# Nanobody mutations against an EthD domain-containing protein

The target is an EthD domain-containing protein from Xanthomonadales.

Target sequence: MIRLNILYPNTPGTRFDIDYYLATHMPMAKRLFGDVLKEVTLEYGMAGVEPGSPPAYIMSCHMRFESIEAFMDAWSQIGEQLGGDIPNYTDAAPLIQFSRIVPFD

Starting nanobody, numbered sequentially along the chain: QVQLVESGGGLVQAGGSLRLSCAASGSIKYVFEMGWYRQAPGKQRELVATITHGGFLNYADSVKGRFTISRDNAKNTVYLQMNSLKPEDTAVYYCRHVLVRENELYSYWGQGTQVTVSS

A model of the two together, with the target as the first chain:
């Protein structure tokens, strides 16, 4: 099991249309991935740790997949549609990484 | 074996333009990301621009508005259009591809192409 982390930096002047993202982009992503997408968690930035400071990320998206190859098998078919939709909600350049899920109890 | 070949570097006057290209050859199933990095003498290699298979873009602040990254996924080729070049853009430019192989990510680097911007 792996997680794809997509982090949208909060650079001054960045546009992020959260209504479009939640109403259109993410439902489309969930539909297009189908059963390949095992879980999704969205995190809307609240604040930085310095008092009065803005958050470092406007939005963080965390998607769980069985493997990087399972993600790429789907992404190779749907990625131009999903990636091409980004300008409709943001001009941020997302930071992207794969993470291993570390069990913790 | 995967090989990356850069082209398009050279000497240009400040304010000029260059277009870099980098083609990958060999056994390639998925390319997750393509990009350009640069290294000036005595400095660390730095990110210039990256583009994922789906079109996610990332630019260094110093090049935003002047450089444009693009790709041709069918040819496993990445391009860097460099406009309004400045002397501080002088560096060796390296192509990088991030490939998915056997459920892991691997970086492959080109040999580099020299870009020199004269004032």
């Amino acid at each position: 099991m792996i997680r794809l982390n997509i982090l949208y930096p909060n650079t001054p002047g960045t546009r992020f249309d959260i209504d479009y993202y939640l109403a259109t982009h993410m439902p489309m992503a969930k539909r297009l991935f189908g059963d390949v997408l095992k879980e999704v968690t969205l995190e809307y930035g609240m604040a930085g740790v310095e008092p009065g400071s803005p958050p470092a990320y406007i939005m963080s998206c965390h998607m769980r997949f069985e493997s990087i190859e399972a993600f790429m098998d789907a992404w190779s078919q749907i990625g131009e549609q999903l990636g091409g939709d980004i300008p409709n909600y943001t001009d941020a350049a997302p930071l992207i990484q794969f993470s291993r899920i570390v069990p913790f109890d | 074996q995967v090989q990356l070949v850069e082209s398009g570097g050279g000497l240009v006057q400040a304010g000029g333009s260059l277009r870099l290209s980098c083609a990958a050859s060999g056994s390639i199933k998925y390319v997750f990301e393509m990009g350009w990095y640069r290294q000036a003498p005595g400095k660390q290699r730095e990110l210039v621009a990256t583009i994922t298979h789906g079109g996610f873009l990332n630019y260094a602040d110093s090049v935003k508005g002047r450089f444009t990254i693009s790709r041709d996924n069918a040819k496993n080729t990445v391009y860097l259009q460099m406009n309004s070049l400045k002397p501080e853009d002088t560096a060796v430019y390296y192509c990088r591809h991030v490939l998915v192989r056997e459920n892991e990510l691997y970086s492959y680097w080109g040999q580099g192409t020299q870009v020199t911007v004269s004032s």

All structures and binding outcomes here are computational predictions, and none comes from an experiment.

## Trial 1: Leu105Arg

How would Leu105Arg, in the binder's CDR3, change the interaction with the target?

Prediction: It would weaken it relative to the template, meaning the best design so far, here the starting nanobody. A hydrophobic side chain becomes long and positively charged. Neither version docks reliably, so contacts cannot explain the loss.

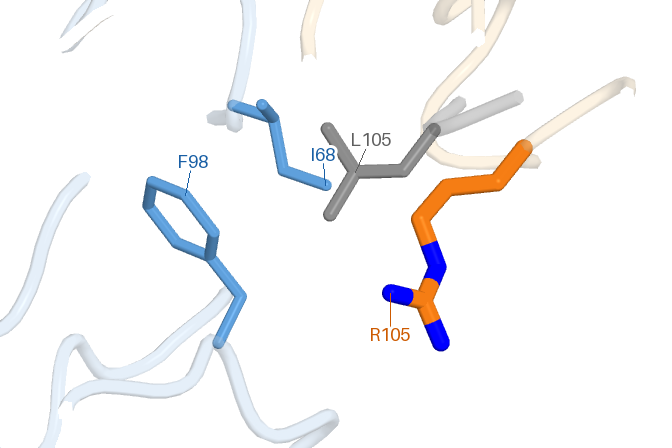
Leu105Arg with target Ile68 and Phe98, showing the old side chain in gray, the new one in orange and target residues in blue. These views use one predicted model apiece and draw its polar contacts as dashes; the description keeps to bonds found in a majority of the models.

## Trial 2: Phe32Gln

With Phe32Gln in CDR1, is binding tightened or loosened?

Prediction: Loosened, by the look of it. An aromatic ring gives way to a polar amide. Losing nonpolar surface may matter, but the pose is uncertain with either residue.

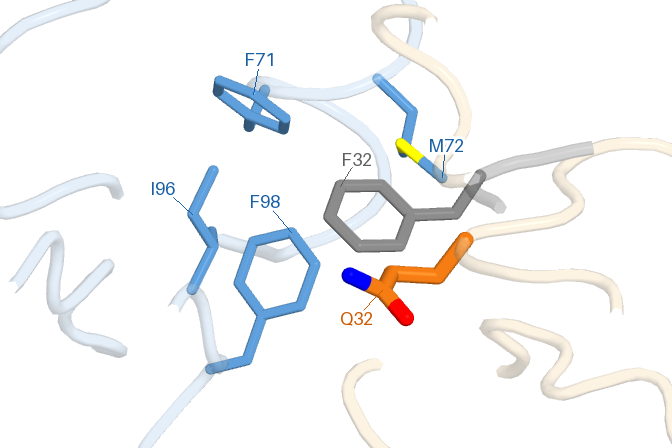
Phe32Gln with target Phe71, Met72, Ile96 and Phe98.

## Trial 3: Tyr30Ile

Is Tyr30Ile, in CDR1, good or bad news for binding?

Prediction: Bad news, as computed binding suffers. Isoleucine lacks both tyrosine's ring and its hydrogen-bonding hydroxyl. Without a dependable pose, neither loss can be singled out.

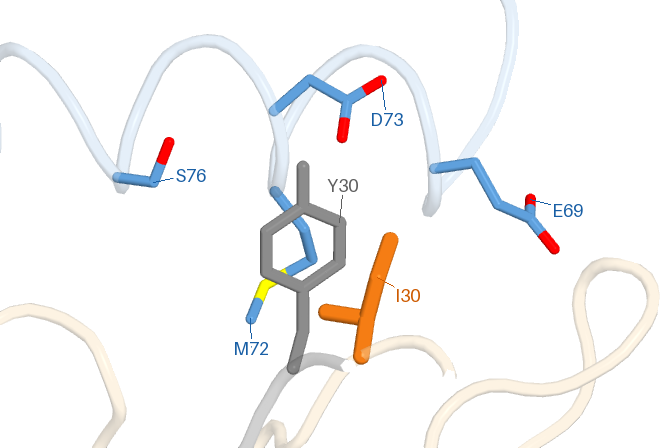
Tyr30Ile with target Glu69, Met72, Asp73 and Ser76.

## Trial 4: Tyr30Asn

Were the binder to carry Tyr30Asn, how would it fare against the target?

Prediction: Likely worse than the template. Asparagine can form hydrogen bonds but has a much shorter reach. The placement remains unresolved, though polarity alone seems a poor substitute for tyrosine.

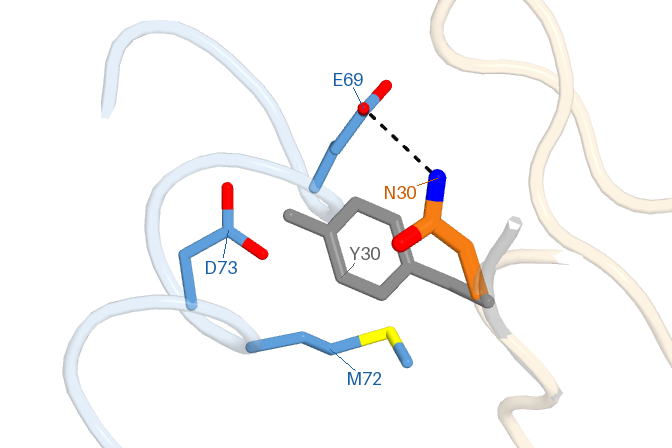
Tyr30Asn with target Glu69, Met72 and Asp73, the old binder overlaid on the new pose.

## Trial 5: Phe56Tyr

How would Phe56Tyr, in CDR2, change the interaction?

Prediction: It would weaken it. The only addition is a hydroxyl, which can be costly to bury without a partner. That explanation is speculative, since neither complex is modelled with confidence.

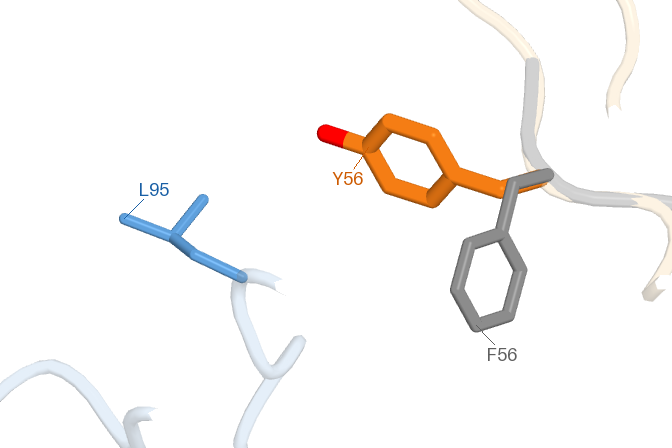
Phe56Tyr with target Leu95, the old binder overlaid on the new pose.

## Trial 6: Tyr30Leu

Does Tyr30Leu tighten or loosen binding?

Prediction: It appears to loosen it, again with no trustworthy pose. Leucine, isoleucine and asparagine all fall short at this CDR1 position, suggesting that tyrosine's size, or its combination of ring and hydroxyl, is useful.

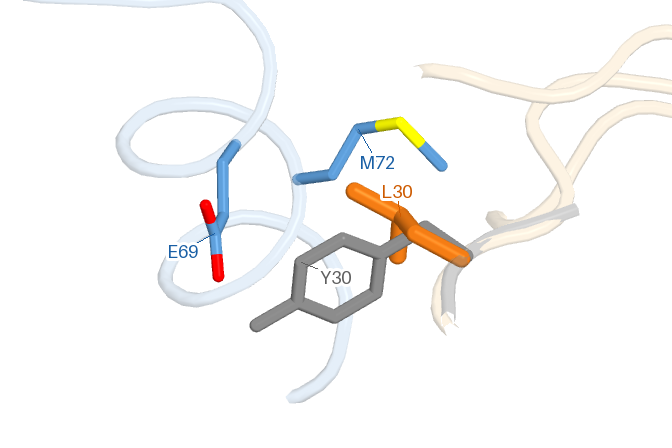
Tyr30Leu with target Glu69 and Met72, the old binder overlaid on the new pose.

## Trial 7: Val100Ile

Is Val100Ile, in CDR3, good or bad news for binding?

Prediction: Bad news, with weaker binding expected. Isoleucine keeps valine's branched, hydrophobic character and adds one carbon. The docking is too uncertain to show why so small a change matters.

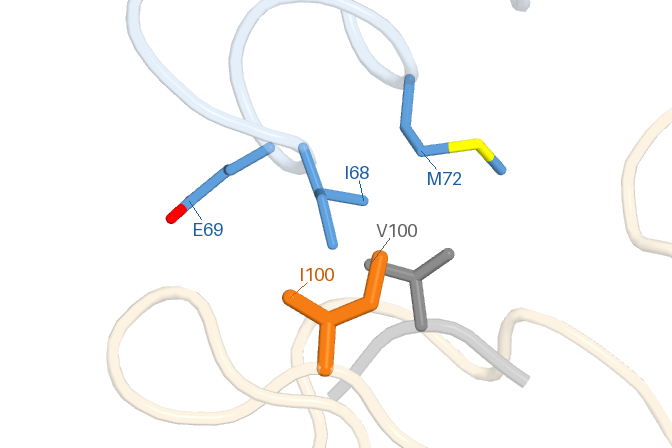
Val100Ile with target Ile68, Glu69 and Met72.

## Trial 8: Leu105Trp

How would a binder carrying Leu105Trp fare against the target?

Prediction: Likely worse than the template. Tryptophan is largely nonpolar but far bulkier than leucine. Extra hydrophobic area does not seem to help at this CDR3 position, and the pose stays unsettled.

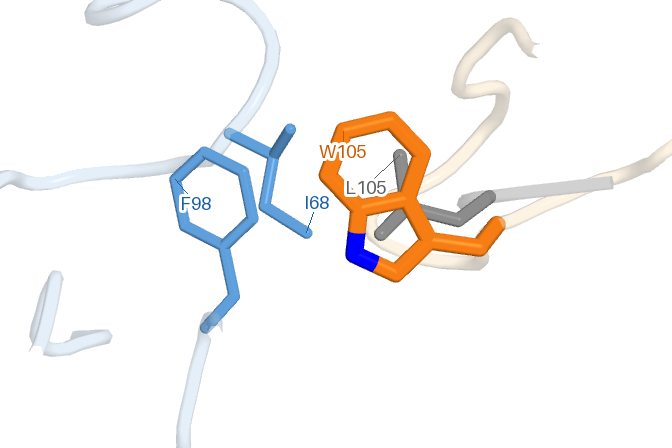
Leu105Trp with target Ile68 and Phe98.

## Trial 9: Leu57Met

How would Leu57Met, in CDR2, change the interaction?

Prediction: It likely wouldn't change it. Methionine is a more flexible hydrophobic residue of similar size, and neither version has a well-defined placement on the target. The template keeps Leu57.

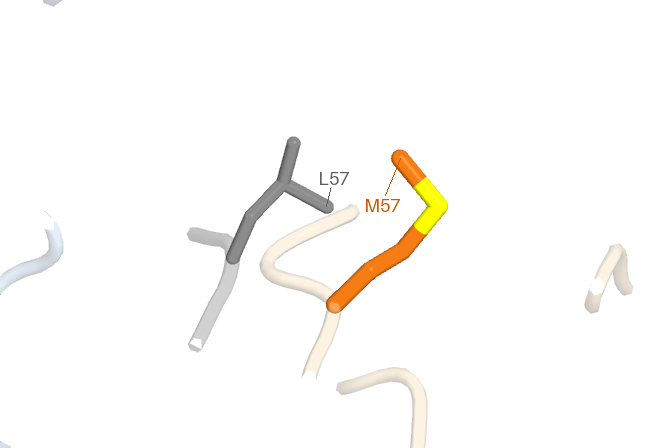
Leu57Met, with no target residue near enough to be drawn.

## Trial 10: Leu105Ile

With Leu105Ile, is binding tightened or loosened?

Prediction: Loosened, it seems. Isoleucine is the same size as leucine but branches closer to the backbone. With arginine and tryptophan also faring worse, leucine's particular shape may matter, although there are no reliable contacts to confirm it.

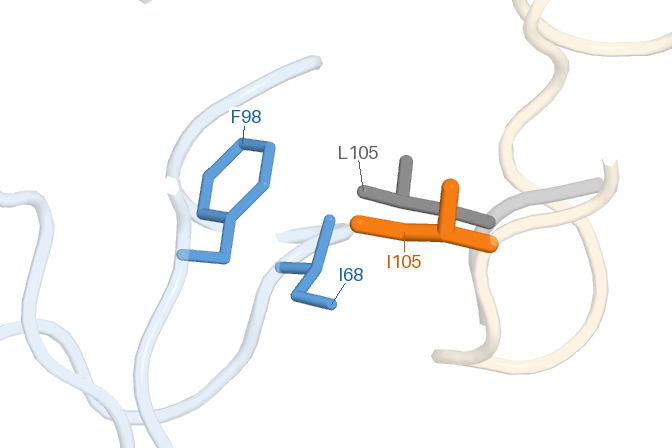
Leu105Ile with target Ile68 and Phe98.

## Trial 11: Asn103Val

Is Asn103Val, in CDR3, good or bad news for binding?

Prediction: Bad news, as modelled binding falls. Valine removes the side chain's ability to form hydrogen bonds and may restrict the loop's shape. The uncertain pose leaves the cause open.

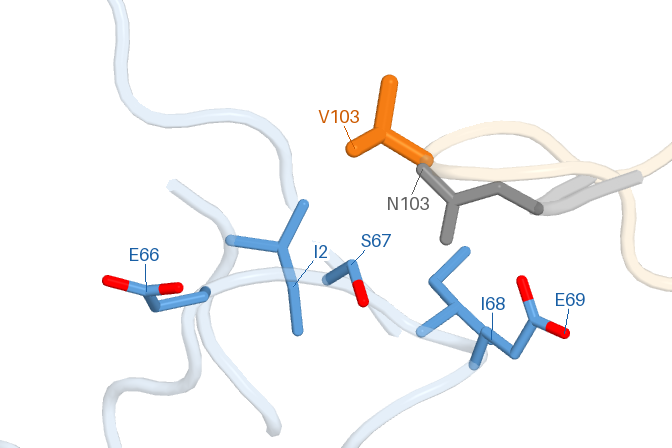
Asn103Val with target Ile2, Glu66, Ser67, Ile68 and Glu69.

## Trial 12: Val100Arg

Were the binder to carry Val100Arg, how would it fare?

Prediction: Likely worse than the template, which is still the starting nanobody. Both replacements tried at this CDR3 position are larger than valine, so space may be limited. No dependable pose is available to check that idea.

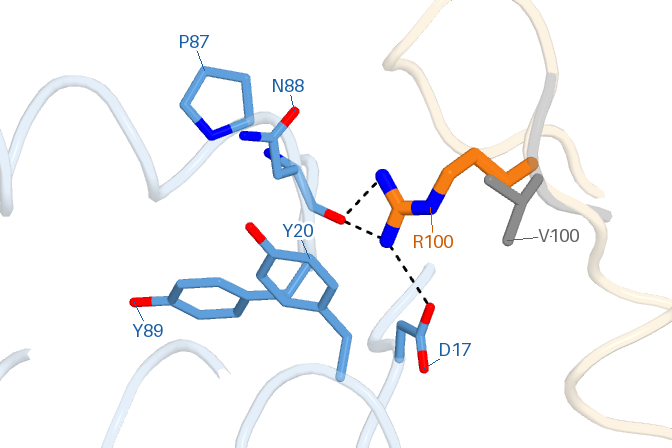
Val100Arg with target Asp17, Tyr20, Pro87, Asn88 and Tyr89, the old binder overlaid on the new pose.

## Trial 13: Asn103Asp

How would Asn103Asp change the interaction?

Prediction: It would strengthen it greatly, and this design becomes the template. With Asn103 the binder has no reliable placement. With Asp103 it docks confidently, and this CDR3 residue rests against target Ser67 and Ile68 while hydrogen bonding to the backbone of Ile68 and Glu69.

These target residues lie where a loop enters a helix. The first turn of a helix exposes backbone NH groups and carries a partial positive charge, so a carboxylate is a natural partner. Such capping would explain why aspartate beats neutral asparagine, and why valine, which cannot accept these bonds, does worse than either. The benefit apparently outweighs the nearby negative charge of target Glu69.

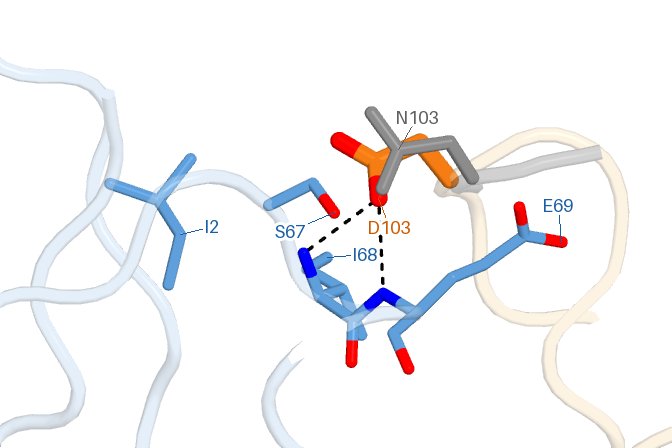
Asn103Asp with target Ile2, Ser67, Ile68 and Glu69.

## Trial 14: His53Leu

With His53Leu in CDR2, is binding tightened or loosened?

Prediction: Tightened considerably, by the look of it, and the mutation joins Asn103Asp in the template. His53 lies against target Trp75 and Ser76. Leu53 keeps Trp75, trades Ser76 for Phe71, and makes a backbone hydrogen bond to Trp75.

A nonpolar side chain probably suits these two aromatic helix residues better than histidine's polar ring does. The rest of CDR2 also engages more: binder Phe56 now meets target Ile6 and Tyr8, and binder Asn58 meets target Ala93. Some of the gain may therefore come from the whole loop seating better.

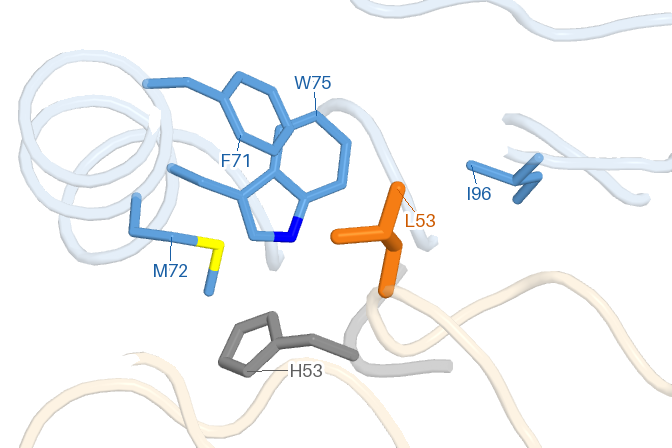
His53Leu with target Phe71, Met72, Trp75 and Ile96, the old binder overlaid on the new pose.

## Trial 15: Phe32Ser

Is Phe32Ser, in CDR1, good or bad news for binding?

Prediction: Very bad news, with a steep drop in computed binding, so the template keeps Phe32. Its ring nestles against target Met72 and Phe98, whereas serine only grazes Met72.

Binder Leu53 picks up Met72 and Phe98, as though moving into the vacancy, but gives up both its packing and its backbone hydrogen bond with Trp75. Binder Phe56 also loses target Ile6. The ring at position 32 thus seems to fill a hydrophobic patch and help hold CDR2 in place. A need for nonpolar bulk would also fit the earlier loss with glutamine.

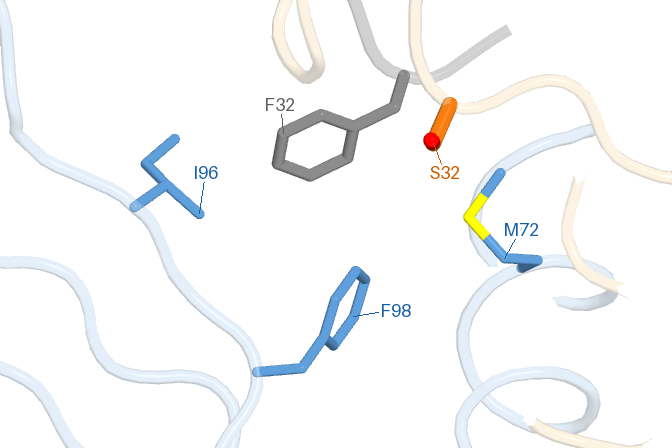
Phe32Ser with target Met72, Ile96 and Phe98.

## Trial 16: Gly55Tyr

Were the binder to carry Gly55Tyr in CDR2, how would it fare?

Prediction: Likely better than the template, and the mutation is carried forward. Gly55 only brushes target Gly83 and Ile86. Tyr55 lies along Gly79, Glu80, Gly83 and Gly84.

Glycines leave a helix's backbone exposed, offering a shallow surface that a flat ring can cover, which plausibly accounts for the gain. Elsewhere, binder Leu53 adds target Met72, while binder Phe56 loses target Ile6 and Tyr8. Those last two contacts appear not to be essential.

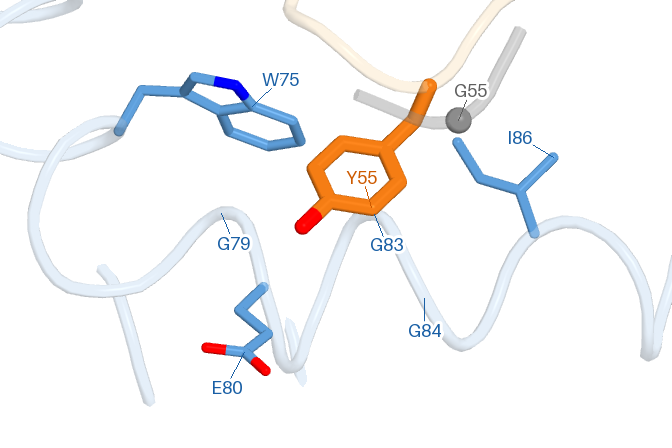
Gly55Tyr with target Trp75, Gly79, Glu80, Gly83, Gly84 and Ile86.

## The resulting design

The best design overall is His53Leu + Gly55Tyr + Asn103Asp. It has a confidently modelled interface and is predicted to bind far better than the starting nanobody.

Final sequence: QVQLVESGGGLVQAGGSLRLSCAASGSIKYVFEMGWYRQAPGKQRELVATITLGYFLNYADSVKGRFTISRDNAKNTVYLQMNSLKPEDTAVYYCRHVLVREDELYSYWGQGTQVTVSS

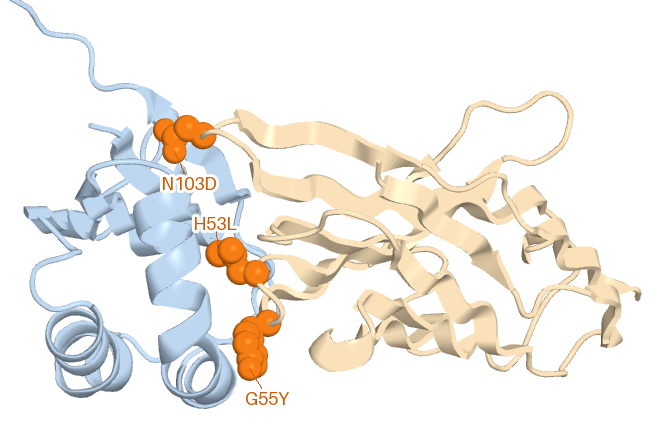
The whole final complex, with the target in pale blue, the binder in pale orange and side chains that differ from the start as orange spheres.

## What this target wants from a binder

The predictions favor a largely hydrophobic interface with a few well-placed polar groups. In CDR3, they favor aspartate at position 103 to accept hydrogen bonds from the target backbone at Ile68 and Glu69. Modest aliphatic side chains accompany it: binder Val100 against target Ile68 and Met72, and binder Leu105 against target Phe98.

In CDR2, they favor leucine at 53 against target Phe71, Met72 and Trp75, and a flat ring such as tyrosine at 55 over the glycine-rich helix. Binder Phe56 covers target Ile86, Pro94 and Ile96. Binder Thr52 and Asn58 touch target Ile96 and Ala93 respectively, but neither is varied in these trials.

In CDR1, they favor keeping both aromatic residues. Binder Phe32 sits against target Ile96 and Phe98 in the final model, while binder Tyr30 lies across target Glu69, Met72 and Asp73 and hydrogen bonds to Asp73.

The predictions argue against polar replacements at 32, smaller residues at 30, an added hydroxyl at 56, larger residues at 100, valine at 103, and arginine, tryptophan or isoleucine at 105. The warning about position 32 is the best supported, because the others rest on designs whose placement on the target is uncertain.